The target is a GCN5-related N-acetyltransferase from Gammaproteobacteria, or possibly one domain of it.

Target sequence: MISFSPIIDLAASAKLTSVNMREYYERYGVAWDVAAIESQTADLDNFDLIADGVAVGAVRLSYESDCCYLRDLQVAEGYKNRGYGAAAIAKCVQLALSKGARVLKLKVFQISPAYRLYERSGFVVESSDDRFYYMSRVL

Starting design, an 82-residue minibinder: NRRARRLMRKIRRLMRRLRMLLRFLREAYRELMSAGGADRAAAYAEYMKVYREAYKTYKYLLAAMAADPDSDSDSDDDEYIL

In silico complex, binder last:
Amino acid sequence: MISFSPIIDLAASAKLTSVNMREYYERYGVAWDVAAIESQTADLDNFDLIADGVAVGAVRLSYESDCCYLRDLQVAEGYKNRGYGAAAIAKCVQLALSKGARVLKLKVFQISPAYRLYERSGFVVESSDDRFYYMSRVL
Amino acid sequence: NRRARRLMRKIRRLMRRLRMLLRFLREAYRELMSAGGADRAAAYAEYMKVYREAYKTYKYLLAAMAADPDSDSDSDDDEYIL
């Protein structure tokens, strides 16, 4: 079972994002340290991803108009490949529906394996640029 | 204008987070006041953790309120958050 718990310690969760995303940030020249991620995410809906009482990841959401944006989805290295990413997306869908959103949107680096997770989870590519796919799922 | 509306939304979201943290701080304070013996140090550490997070959020809120909507935007539109 997976649940969302509001993040109190933003620095700790920003560290998880920084570690998981380091390869992509370095490739694209993004200078996002833990403090930068913390400040950029402070106004989002930030959740720890809890599996059997253990924090296994983080999810960050925002709402604008009738859209929910999945701003960040991270699973800690030791917990990858256990279906937690898919379970987190299913929970995001439930939460977004409860808040009246009609579509869930995200962007993902084209080279990230997460693209396949989103595709399997019902997202379709709406547009792209040289770095990202911009994906959506009608709710 | 669009920049001003985006800044106001950020301020409102930061205020919402601050209200949440203040609620948790009150709960942590009650736990601290009821803690005895070996539990008191851990309760104090938890209270201080929530306090520091609330203070950080307050500083982000002050910075957002002081921002000039007609100057350079510090927004997520240009950033690589996943």

The site includes a target loop around Ile8, the stretch from Glu38 to Asp43, and strand residues such as Glu64 and Arg71. The binder meets it with two helices and a C-terminal tail. All structures and binding effects described here are computed predictions, not laboratory measurements. Each mutant is made from and compared with the current lead, initially the starting design.

## Mutant 1: K49Y

Q: Binder Lys49, in helix 2, only grazes target Asp9. What does K49Y do?

A: It is predicted to diminish binding greatly. The mutant has no reliable placement on the target and is dropped. The faint original contact does not explain so large a loss.

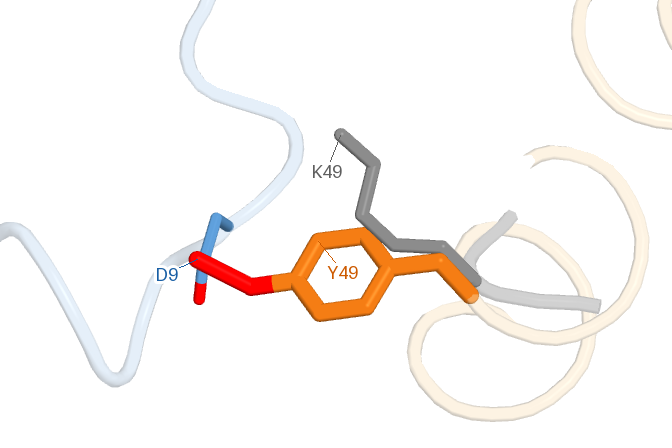
K49Y near target Asp9, with the old side chain gray, the new one orange and target residues blue. Dashes in these pictures mark polar contacts in a single prediction; the text goes by what most predictions agree on, which may be fewer bonds.

## Mutant 2: K10P

Q: In helix 1, binder Lys10 rests against target Asp43. How does K10P fare?

A: Computed binding goes down sharply, so Lys10 stays. The prediction settles on no convincing complex. Proline lacks a backbone amide hydrogen and probably disrupts the helix.

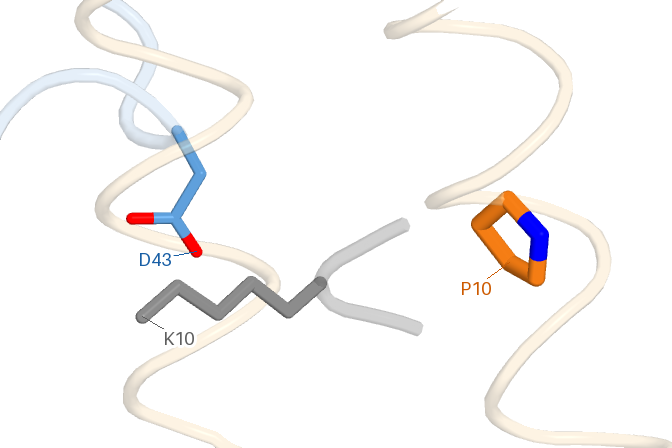
K10P, laid onto the earlier design's pose, beside target Asp43.

## Mutant 3: L14I

Q: Binder Leu14, in helix 1, nestles against target Ala42 and Asp43. What follows from L14I?

A: The mutant comes out behind in the prediction and is set aside. Ile14 keeps the Asp43 contact but loses Ala42, suggesting that a side chain branched nearer the backbone fits less well.

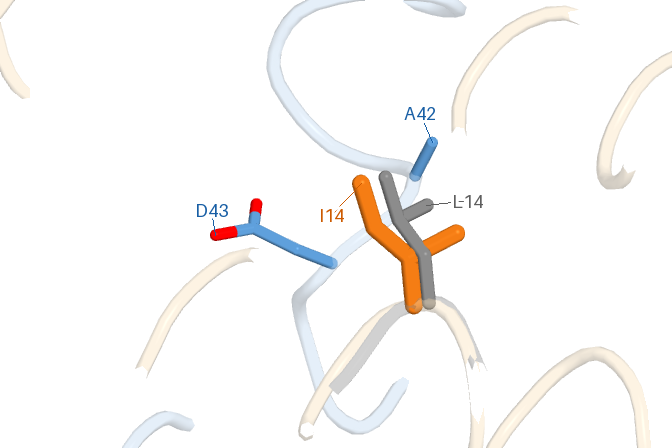
L14I with target Ala42 and Asp43.

## Mutant 4: E53N

Q: Binder Glu53, in helix 2, touches target Ile8 and Asp9, close to the negative charges of Asp9 and Glu38. What is the effect of E53N?

A: It is predicted to boost binding, and this mutant becomes the current lead. Asn53 still touches Ile8 and hydrogen-bonds to the backbone of target Leu10. That bond and relief from charge repulsion are the likely reasons. Among other shifts, binder Arg13 moves its hydrogen bond from the backbone of target Asp43 to that of Tyr63.

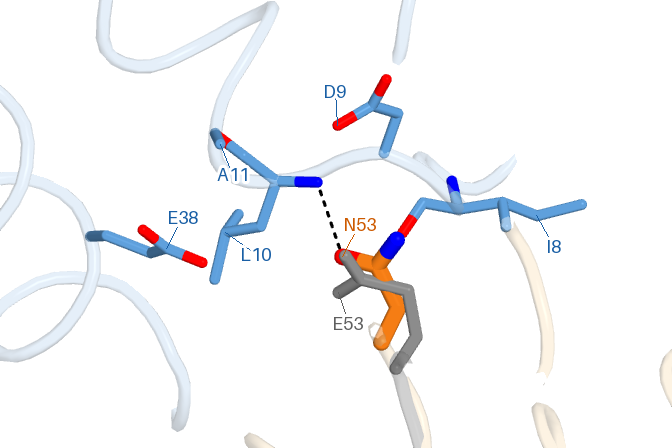
E53N among target Ile8, Asp9, Leu10 and Glu38.

## Mutant 5: L82F

Q: Leu82 ends the binder's tail, against target Arg71, Asp72, Leu106 and Lys107. What happens with L82F?

A: Computed binding stays about level, and the edit is not kept. Phe82 retains Arg71 and Asp72 but trades the others for target Thr17, Trp32 and Thr41, while binder Ile81 loses Trp32 and Asp72. Gains and losses may cancel.

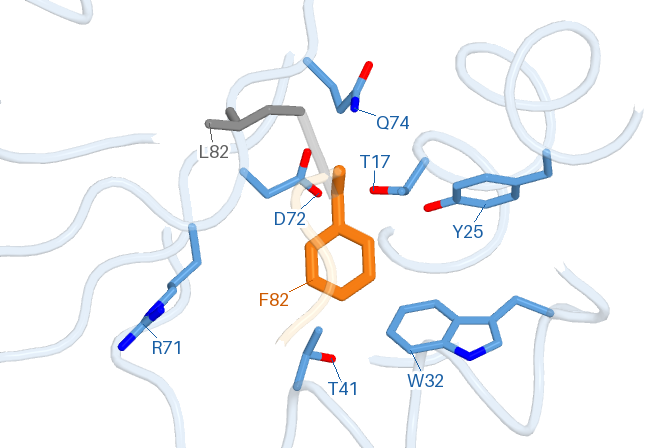
L82F with target Thr17, Trp32, Thr41, Arg71 and Asp72.

## Mutant 6: I81L

Q: In the tail, binder Ile81 contacts target Trp32 and Asp72 and shares a backbone hydrogen bond with Arg71. How does I81L compare?

A: It is predicted to be tolerated, without gain, so Ile81 stays. Leu81 lies against target Trp32, Thr41, Arg71 and Asp72, a surface that seems to accept either hydrophobic shape.

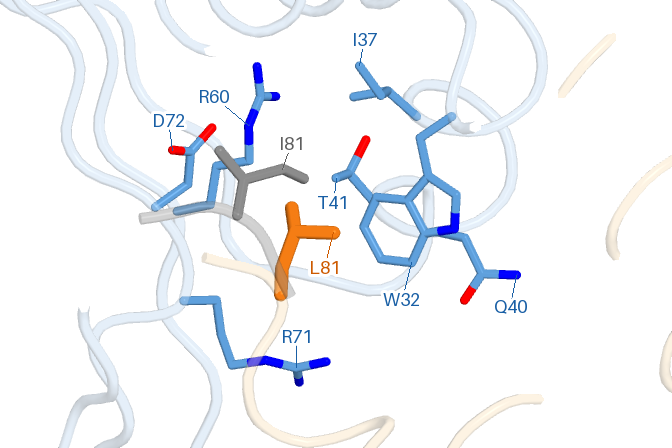
I81L with target Trp32, Thr41, Arg71 and Asp72.

## Mutant 7: L14Q

Q: What if L14Q puts a polar amide where binder Leu14 meets target Ala42 and Asp43?

A: The edit is predicted to be very damaging and is discarded. Gln14 hydrogen-bonds to the Ala42 backbone, but leucine's packing is gone, as are the salt bridges from binder Arg9 to target Glu64 and binder Arg13 to target Asp43. A polar bond apparently cannot replace the hydrophobic fit.

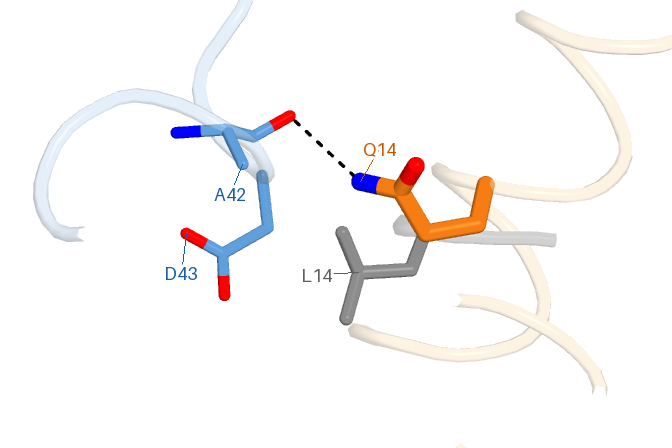
L14Q beside target Ala42 and Asp43.

## Mutant 8: R17I

Q: From helix 1, binder Arg17 hydrogen-bonds to the backbone of target Ile7 and Ile8. What does R17I bring?

A: The mutant comes out far behind in the prediction, with no dependable binding arrangement, and Arg17 stays. Isoleucine's short, nonpolar side chain cannot make those bonds, which probably anchor the helix to the target loop.

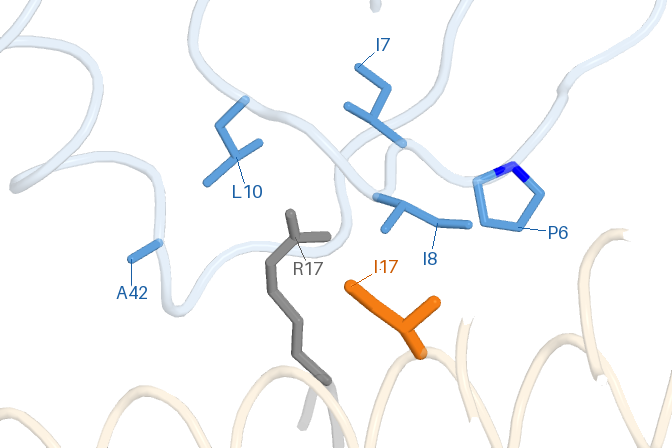
R17I near target Pro6, Ile7, Ile8 and Leu10.

## Mutant 9: Y60F

Q: Binder Tyr60, in helix 2, lies across target Glu38, Ser39 and Ala42. What happens when Y60F removes its hydroxyl?

A: The edit is predicted to be harmless but no improvement, and is not adopted. Phe60 covers the same residues, so the ring seems to matter more than the hydroxyl.

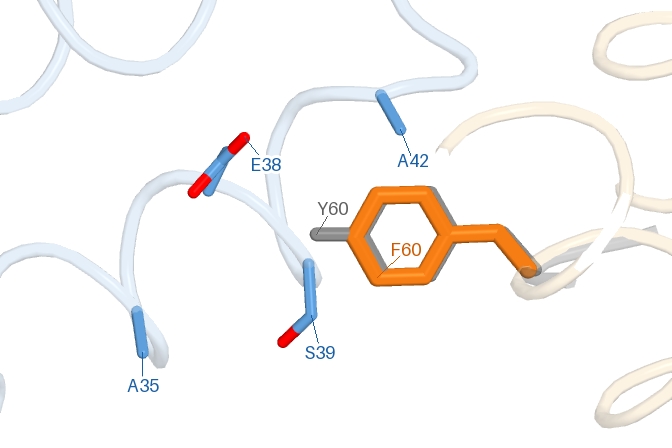
Y60F with target Glu38, Ser39 and Ala42.

## Mutant 10: R9K

Q: Binder Arg9, in helix 1, touches target Glu64 and forms a salt bridge with it. How does R9K do?

A: Computed binding is essentially unchanged, and the current lead stands. Lys9 keeps the salt bridge, suggesting that either positive side chain serves.

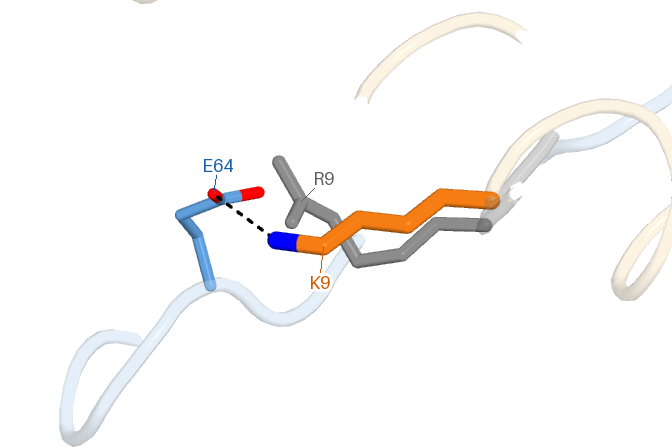
R9K beside target Glu64.

## Mutant 11: L82P

Q: What comes of L82P, which replaces the binder leucine lying against target Arg71, Asp72, Leu106 and Lys107?

A: The mutant comes out about even in the prediction and is not carried forward. Pro82 instead meets target Phe109 and Phe132. At the chain's end, proline has no helix to break, and the tail can probably resettle.

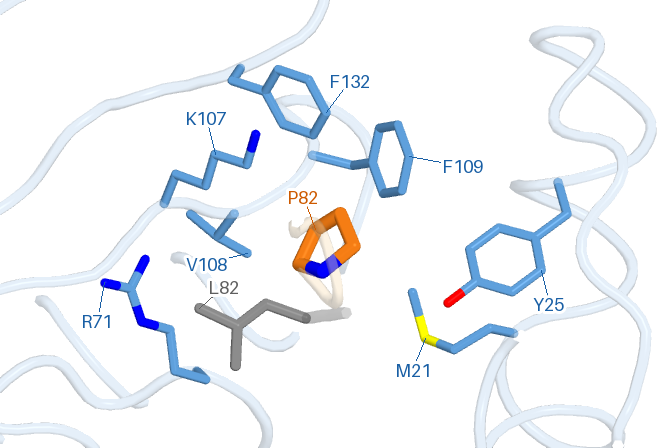
L82P with target Arg71, Lys107, Phe109 and Phe132.

## Mutant 12: E46Y

Q: Binder Glu46, in helix 2, just brushes target Ile8. What is the result of E46Y?

A: It is predicted to be neutral, so Glu46 remains. Tyr46 makes fuller contact with Ile8, but perhaps adds little because other binder side chains already surround that residue.

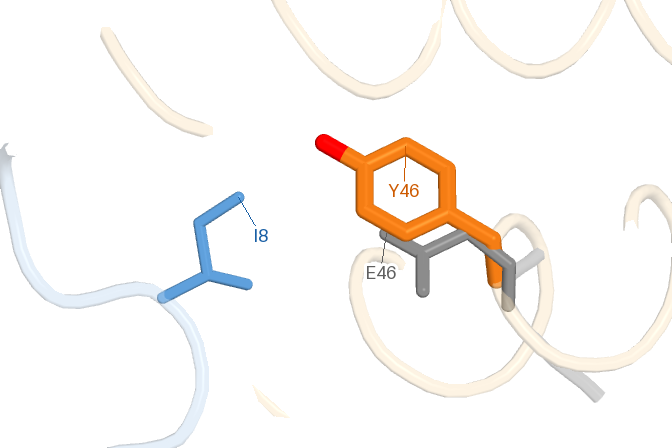
E46Y next to target Ile8.

## Mutant 13: Y60N

Q: Y60N puts a small amide where binder Tyr60 covers target Glu38, Ser39 and Ala42. How does it fare?

A: Computed binding goes down steeply, and the edit is dropped. Asn60 scarcely reaches Ala42, and binder Lys56 loses its packing against Glu38. Together with Y60F, this suggests that the target helix needs a broad ring against it.

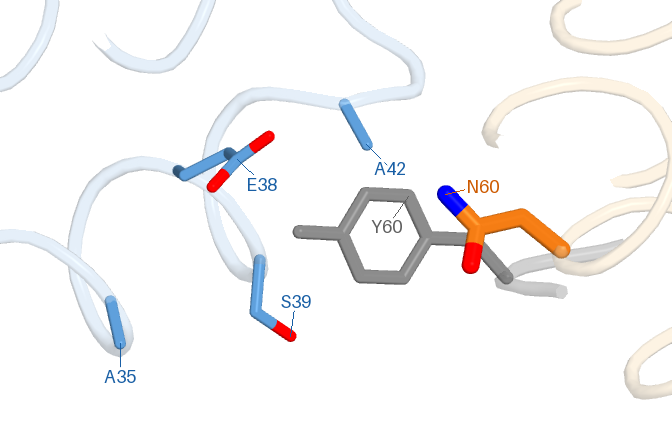
Y60N with target Glu38, Ser39 and Ala42.

## Mutant 14: K10R

Q: Binder Lys10 leans on target Asp43. What does K10R change?

A: The edit is predicted to be advantageous and joins E53N in the current lead. Arg10 keeps the contact, forms a salt bridge with Asp43 and hydrogen-bonds to the backbone of target Ser39. Its longer reach and forked guanidinium group probably allow both bonds, outweighing the loss of binder Arg13's salt bridge to Asp43.

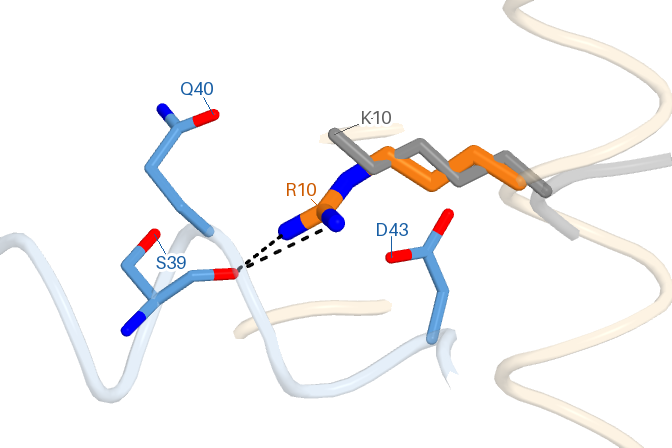
K10R with target Ser39, Gln40 and Asp43.

## Mutant 15: L82F

Q: Binder Leu82 now touches target Met21 and Asp72, with a backbone hydrogen bond to Arg71. What does L82F do in this setting?

A: Again it is predicted to be tolerated without benefit, and Leu82 stays. Phe82 finds target Thr17, Trp32, Thr41, Arg71 and Asp72, as before, apparently exchanging one adequate fit for another.

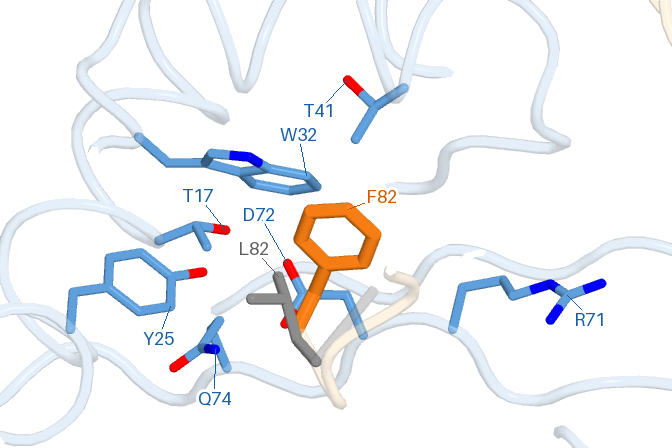
L82F among target Thr17, Trp32, Thr41, Arg71 and Asp72.

## Mutant 16: L14K

Q: L14K places a positive charge where binder Leu14 contacts target Ala42 and Asp43. What follows?

A: It is predicted to be severely harmful and is not kept. Lys14 forms a salt bridge with Asp43 but loses leucine's packing. Binder Arg9 loses its bridge to target Glu64, and binder Arg10 its bond to Ser39 and its packing against Asp43. As with glutamine, the missing hydrophobic fit probably unsettles helix 1.

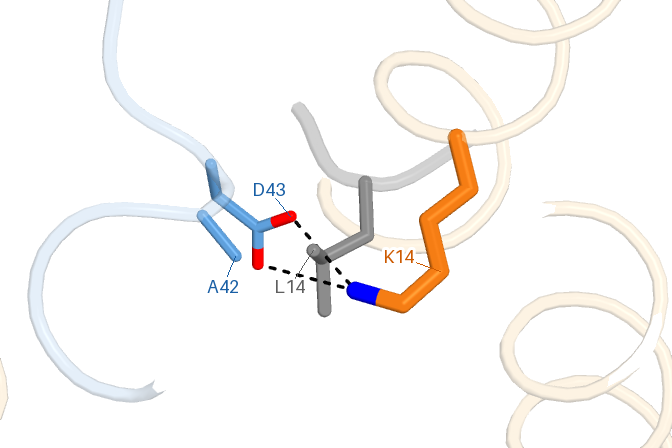
L14K beside target Ala42 and Asp43.

## The final design

The best design carries E53N and K10R. It comes out far ahead of the start in the prediction, with a confidently modelled interface.

Final sequence: NRRARRLMRRIRRLMRRLRMLLRFLREAYRELMSAGGADRAAAYAEYMKVYRNAYKTYKYLLAAMAADPDSDSDSDDDEYIL

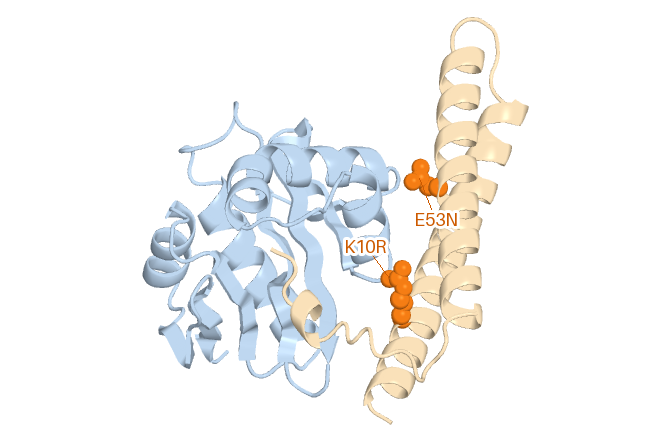
The whole final complex, with the target pale blue, the binder pale orange and the side chains changed by K10R and E53N as orange spheres.

## What this target wants

On binder helix 1, the predictions favor positive side chains facing the target's acids: arginine at position 10 for Asp43 and the Ser39 backbone, and arginine or lysine at 9 for Glu64. They also favor binder Leu14 against target Ala42 and Asp43, and binder Arg17 bonding to the backbone of target Ile7 and Ile8.

On helix 2, they favor neutral Asn53 near target Asp9 and Glu38, and an aromatic ring at position 60 against the target helix. Binder Lys49 is preferred to tyrosine, for unclear reasons. Position 46 and tail positions 81 and 82 accept the edits tried without predicted gain.

In the binder, the predictions argue against proline within helix 1, a polar, charged or beta-branched residue at 14, a nonpolar one at 17, a negative charge at 53, and a small polar side chain at 60.